Q: How can a small helical binder cover a patch of nonpolar side chains while satisfying the charges and exposed backbone around it? That is the problem at this site on an HTH cro/C1-type domain-containing protein.

The target sequence is: MSDPLSASLAATLQAARLDQNLSANALAESSGVSRAMIGKIERGEAQPTAVLLGRLSAALGMTLSELIARAEHGDRRLVRAADQPTWTDPDTGYVRRAVSPSLGGPLELVEVVLPAGAEVAFPAHTYVLTHHQIWVLDGHLRFREGDVEHELDAGDCLQLGTPQPCAYVNPTGEPVRYLVALARRHA

The starting minibinder is: SMTFLDARRELTPEERRALLREEGPLEARQDRLEEAARAAGELDAEFERRLEQGFVDYLLEWREAYRAR

Here is the predicted structure of the unmutated complex.
Amino acid sequence: MSDPLSASLAATLQAARLDQNLSANALAESSGVSRAMIGKIERGEAQPTAVLLGRLSAALGMTLSELIARAEHGDRRLVRAADQPTWTDPDTGYVRRAVSPSLGGPLELVEVVLPAGAEVAFPAHTYVLTHHQIWVLDGHLRFREGDVEHELDAGDCLQLGTPQPCAYVNPTGEPVRYLVALARRHA
Amino acid sequence: SMTFLDARRELTPEERRALLREEGPLEARQDRLEEAARAAGELDAEFERRLEQGFVDYLLEWREAYRAR
Repeated sequence: MSDPLSASLAATLQAARLDQNLSANALAESSGVSRAMIGKIERGEAQPTAVLLGRLSAALGMTLSELIARAEHGDRRLVRAADQPTWTDPDTGYVRRAVSPSLGGPLELVEVVLPAGAEVAFPAHTYVLTHHQIWVLDGHLRFREGDVEHELDAGDCLQLGTPQPCAYVNPTGEPVRYLVALARRHA
Repeated sequence: SMTFLDARRELTPEERRALLREEGPLEARQDRLEEAARAAGELDAEFERRLEQGFVDYLLEWREAYRAR
């Protein structure tokens, strides 16, 4: 019996192939994965290795992580607020809520609450694959981008530039709430 | 003996999102796979097994590091 992820991978692979008008034979030629194996995967009859998925995703113009994320999303296009996963950073108390129903699509929305006085920093490579916009919903955010500091009040929106070391800083005595919109950079 | 998909399934939804934002090393591994396949056309079975283990090991190591943050 295939598990839910294997069944979702089968459907996702087939959909991606058909979206590009590729036959199983054509995908086999471009990926180097046999037509028989592609057939087994698309029928949910095999649990593919990362190597096989890496070859298939590359032939489809996708990263391995993108293919799997699309499969993990399933067909859900709506996620209720109560079902949106949250994560709290134990060191700073900063809370992320994954608003979007899918990580495999071209766009993701993340809501963040950054406590008073907190700071979270990220290295440049974290943002190499994505364009980011920051939209402050409530409170005040100081965003450090390389050597530049941006002061953002509620309603302000900043589109990030080329990837640089950055930090989200709340210098105030109140929490700040903001939305981060992430879109994949095209190669 | 743990497969890549098994290791992936053990991540929480939040961990999966975090990994996607930190996917550079997985992309680098995929790039090395593509480079090897282009050079050889067909991957040697032992080399393929080593690449597979590399993907699995990275995912497990990333997970432990992330949970320790």

A: It needs a close fit for the nonpolar groups and well-placed partners for the polar ones. All structures and binding outcomes discussed here are computed, not measured.

Q: What happens when the binder takes D6N, E27L and L33F together?

A: The calculation strongly disfavors this candidate, and gives it no reliable pose. Originally, binder D6 grazes target Q47, E27 rests on target T63, and L33 fits against target V51, G54 and R55. A rigid ring may crowd that last spot, though the changes cannot be judged separately.

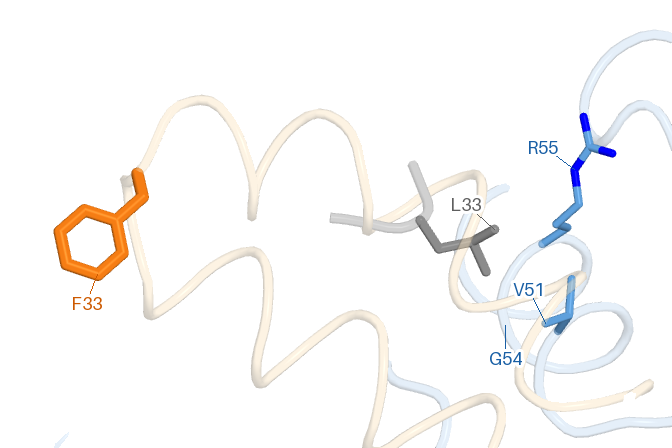
L33F overlaid on the earlier pose by target V51, G54 and R55, with the old side chain gray, the new one orange and target residues blue. In every panel, a dashed line is a polar contact in that particular model; a bond that most other predictions lack is treated as absent in the text.

Q: And Q30V with G41K?

A: They are expected to reduce affinity sharply, and the binding mode becomes uncertain. Binder Q30 hydrogen-bonds to target S57 and the backbone of G54 and L64, which valine's side chain cannot do. G41K also puts a positive charge near target R55.

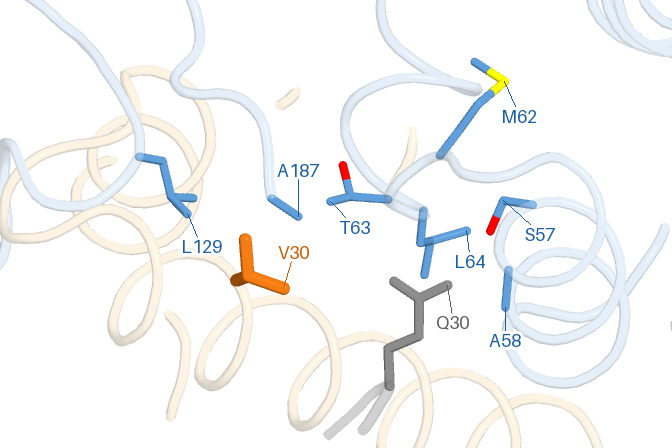
Q30V overlaid on the earlier pose near target S57, T63 and L64.

Q: How do F4A and R17E fare?

A: The pair is heavily disfavored by the calculation, with no dependable placement. Binder F4 covers target A50, L64 and I68, a nonpolar surface that alanine would probably leave exposed. R17, which lies against target A98, has its charge reversed too.

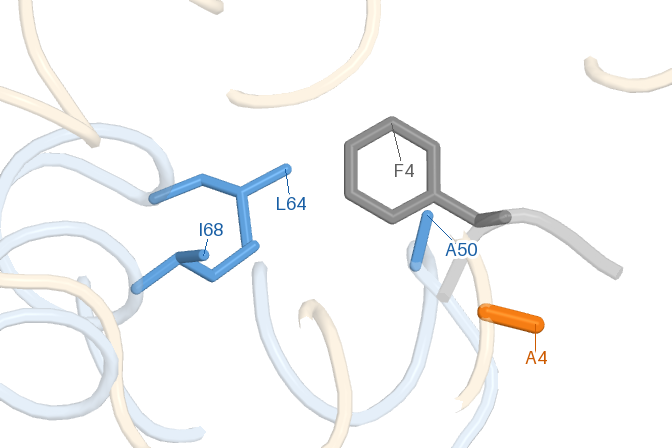
F4A overlaid on the earlier pose beside target A50, L64 and I68.

Q: What about E14R, R17Y and Y66L?

A: Predicted affinity falls steeply, and the pose is unresolved. Target R96 forms a salt bridge with binder E14 and a hydrogen bond with Y66. Neither replacement suits those roles, a plausible cost alongside altering R17.

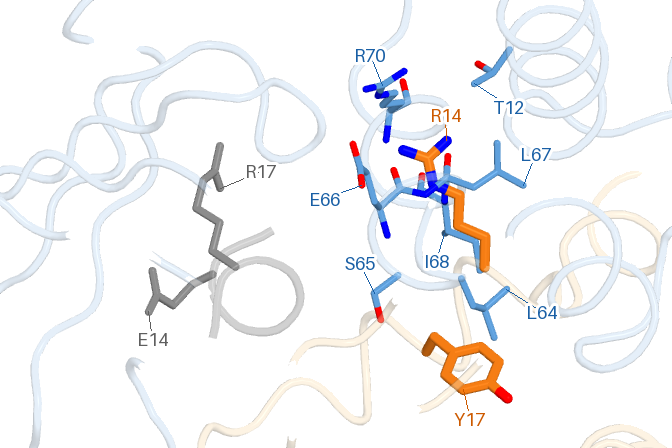
R17Y and E14R overlaid on the earlier pose, with target S65, E66 and I68 among the residues drawn.

Q: Suppose the changes are L5M, R8K and L20Q?

A: The calculation strongly disfavors them and settles on no clear complex. Binder L5 nestles against target L9, Q47 and P48, R8 pairs with target E72, and L20 touches target S65 and L103. Lysine keeps the charge but has less reach, while the leucine replacements are more flexible or more polar. Any could contribute.

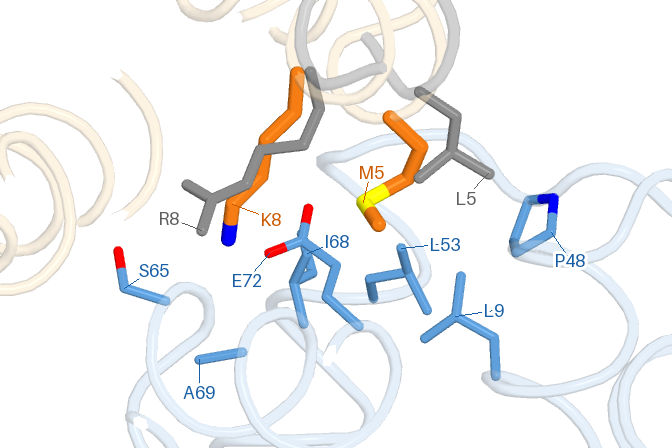
L5M and R8K overlaid on the earlier pose near target L9, P48, I68 and E72.

Q: What do L5N and A37E do?

A: A large reduction in affinity is expected, without a trustworthy pose. Asparagine would bring a polar amide to the nonpolar contact that binder L5 makes with target L9 and P48. A37 only brushes target R55, and any attraction from glutamate appears insufficient.

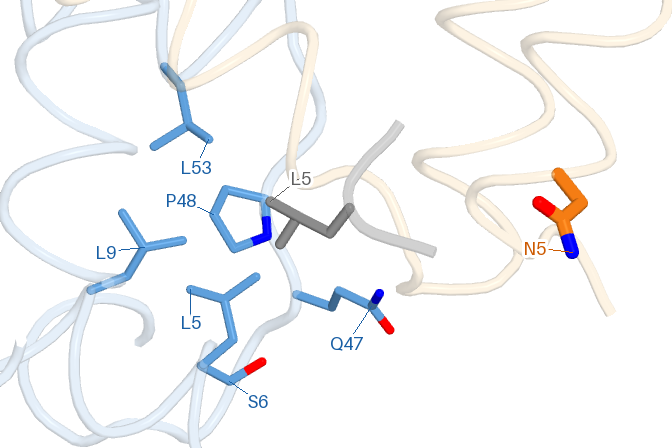
L5N overlaid on the earlier pose near target L9, Q47 and P48.

Q: And E14F with R21N?

A: This candidate is strongly disfavored by the calculation, its docking left uncertain. It gives up the salt bridges from binder E14 to target R96 and from binder R21 to target E108. That may outweigh relieving the repulsion between R21 and R96.

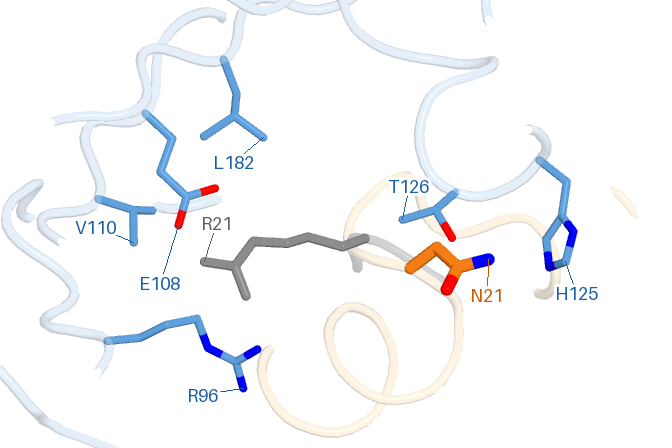
R21N overlaid on the earlier pose near target R96 and E108.

Q: How about R16K, R21Y and E34D?

A: They are expected to reduce affinity greatly, and no convincing pose emerges. Binder R16 pairs with target E72, and E34 leans on target A58. Both replacements keep their charge but may fall short, while tyrosine cannot reproduce the ion pair between R21 and target E108.

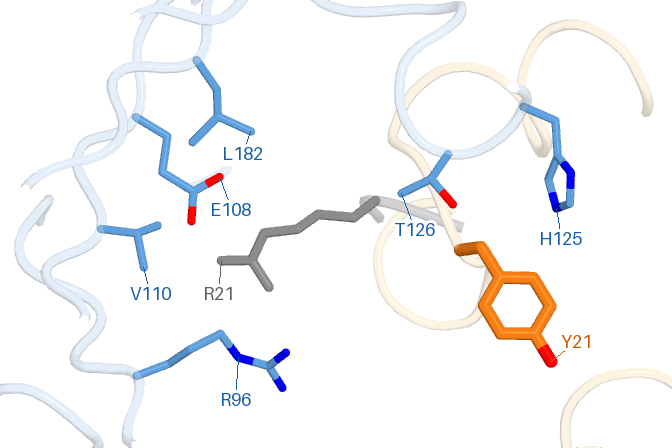
R21Y overlaid on the earlier pose near target R96 and E108.

Q: What follows from E23D, L33A and E52A?

A: The calculation disfavors them by a wide margin and cannot place the binder reliably. All shorten side chains. Binder E23 reaches target R184, L33 covers target V51, and E52 hydrogen-bonds to the backbone of target A50 and V51. Alanine would forfeit those hydrogen bonds, one possible cause.

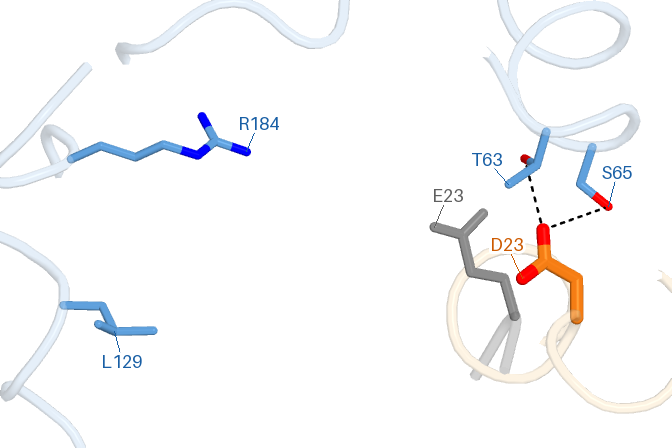
E23D with target T63, S65, L129 and R184.

Q: And F55M, Y66W and R69W?

A: Affinity is expected to drop markedly, with the pose in doubt. Binder F55 lies across target A50, V51 and L64, which methionine may cover less well. Y66W removes the hydroxyl available to target R96. R69 has no lasting target contact to lose.

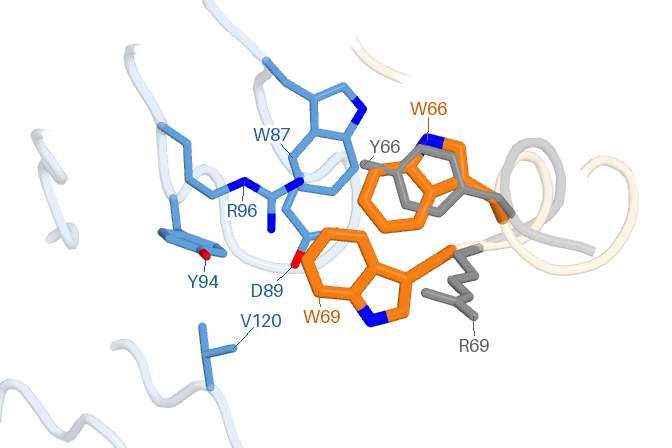
R69W and Y66W overlaid on the earlier pose near target W87, Y94 and R96.

Q: What about L33D with E34L?

A: The calculation strongly disfavors the pair, yielding no credible arrangement. Binder E34 touches target A58, and L33 sits against target V51 and G54, where burying aspartate could be costly despite nearby R55. The working design is still the starting sequence.

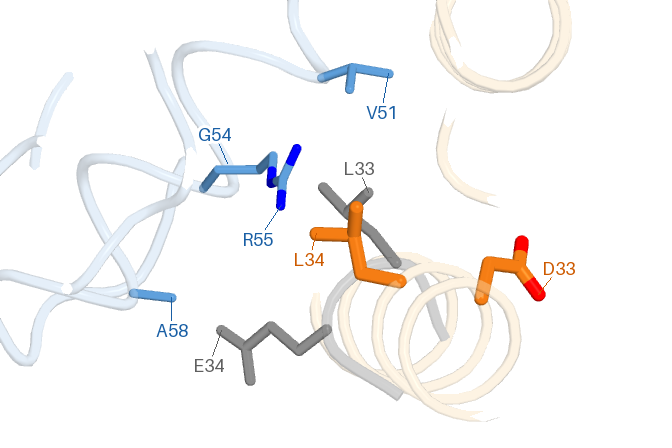
E34L and L33D overlaid on the earlier pose by target V51, G54, R55 and A58.

Q: How do R8Y and D44N fare?

A: They are strongly favored by the calculation, and both enter the working design. Binder R8 lies against target I68 and forms a salt bridge with E72. Tyrosine keeps both partners, now hydrogen-bonding to E72, and also reaches target L5. Its ring and hydroxyl seem suited to this border between nonpolar and charged surface.

The pose shifts as well. Binder L5 gains target L53, L20 gains target I68, and E27 bonds to the backbone of target L64, while F4 leaves L64 and I68. Position 44 has no persistent target contact before or after, so tyrosine is the likelier cause, though it is not isolated.

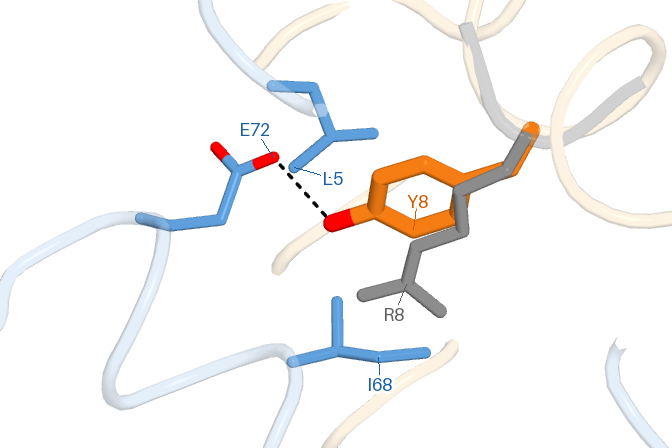
R8Y by target L5, I68 and E72, with the old binder overlaid on the new pose.

Q: What happens on adding E23M, F55Y and D57A?

A: They are expected to enhance affinity, and all are carried forward. Binder E23 has no stable partner in the shifted pose, whereas methionine settles against target L64 and S65. Y55 keeps phenylalanine's contacts with target A50 and V51 and regains L64. Position 57 stays clear of the target.

Better coverage of L64 may explain the gain, though credit cannot be divided. Elsewhere, binder R17 gains a salt bridge to target D83, T3 loses its hydrogen bond to target Q47, and R38 comes near the like-charged target R55.

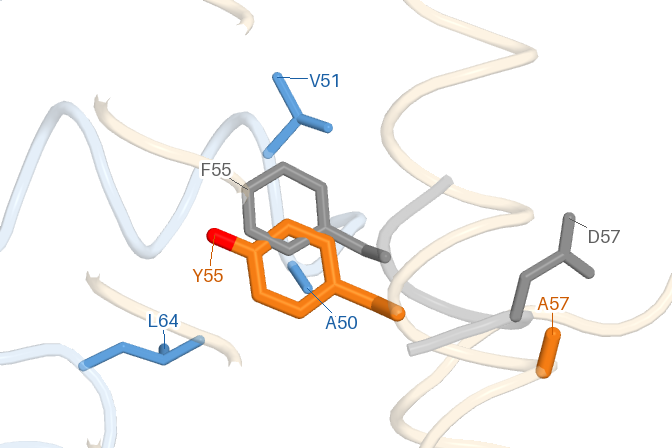
F55Y and D57A, with target A50, V51 and L64.

Q: And L20H, R21Q and E48R?

A: Against the working design, this candidate is heavily disfavored by the calculation. Histidine keeps binder L20's contacts with target S65, I68 and A69, adding L103 and a hydrogen bond to the S65 backbone. Position 21 is peripheral with either residue. However, E48R removes a salt bridge to target R55, and binder R17 loses its pairing with target D83. Those losses, or histidine's polarity beside I68, may outweigh the added contacts.

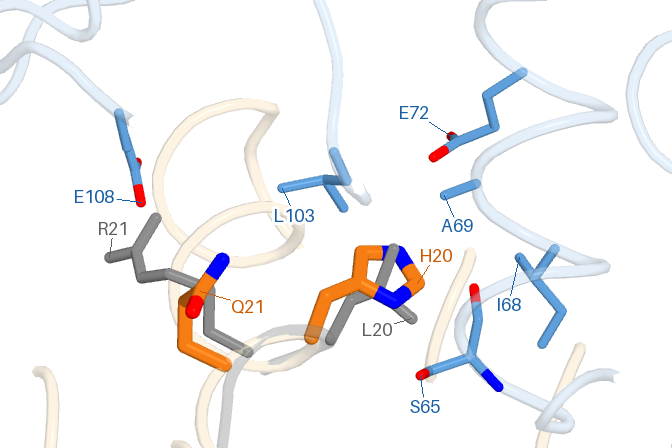
L20H and R21Q near target S65, I68, A69 and L103, with the old binder overlaid on the new pose.

Q: What about R16L, E52V and Y55F?

A: A steep reduction in affinity is expected, and the pose is no longer dependable. Leucine cannot keep binder R16's salt bridge to target E72, nor valine E52's hydrogen bonds to the backbone of target A50 and V51. Phenylalanine at 55 is compatible with earlier working designs, so the other changes are more suspect.

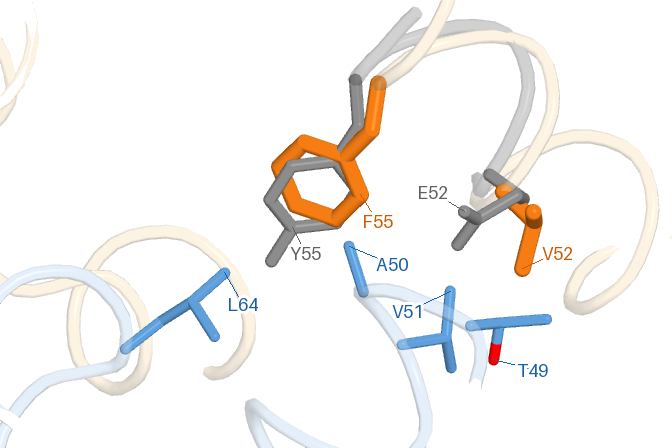
E52V and Y55F overlaid on the earlier pose by target T49, A50, V51 and L64.

Q: Which design comes out best overall?

A: The one carrying R8Y, E23M, D44N, F55Y and D57A. The calculation strongly favors it over the start and models its interface with confidence.

Its sequence is: SMTFLDAYRELTPEERRALLREMGPLEARQDRLEEAARAAGELNAEFERRLEQGYVAYLLEWREAYRAR

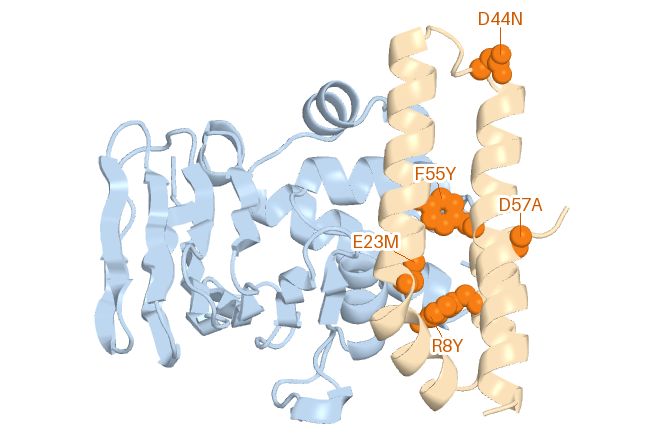
The whole final complex, with the target pale blue, the binder pale orange and side chains that differ from the start as orange spheres.

Q: So what does this target want from a binder?

A: The predictions favor nonpolar coverage, with binder L5 against target L9, P48 and L53, L20 against target I68 and A69, and M23 against target L64. They favor aromatic rings at binder 8, over target L5 and I68 with a hydroxyl for E72, and at 55, over target A50, V51 and L64.

Around these, binder glutamates at 27 and 52 accept target backbone hydrogen bonds, those at 34 and 48 meet target R55, and arginines at 9, 16 and 17 meet target D3, E72 and D83. Since changes come in groups, individual requirements remain inferences. The predictions argue against shrinking the nonpolar anchors or making them polar, removing backbone hydrogen-bond partners, and neutralizing or reversing paired charges.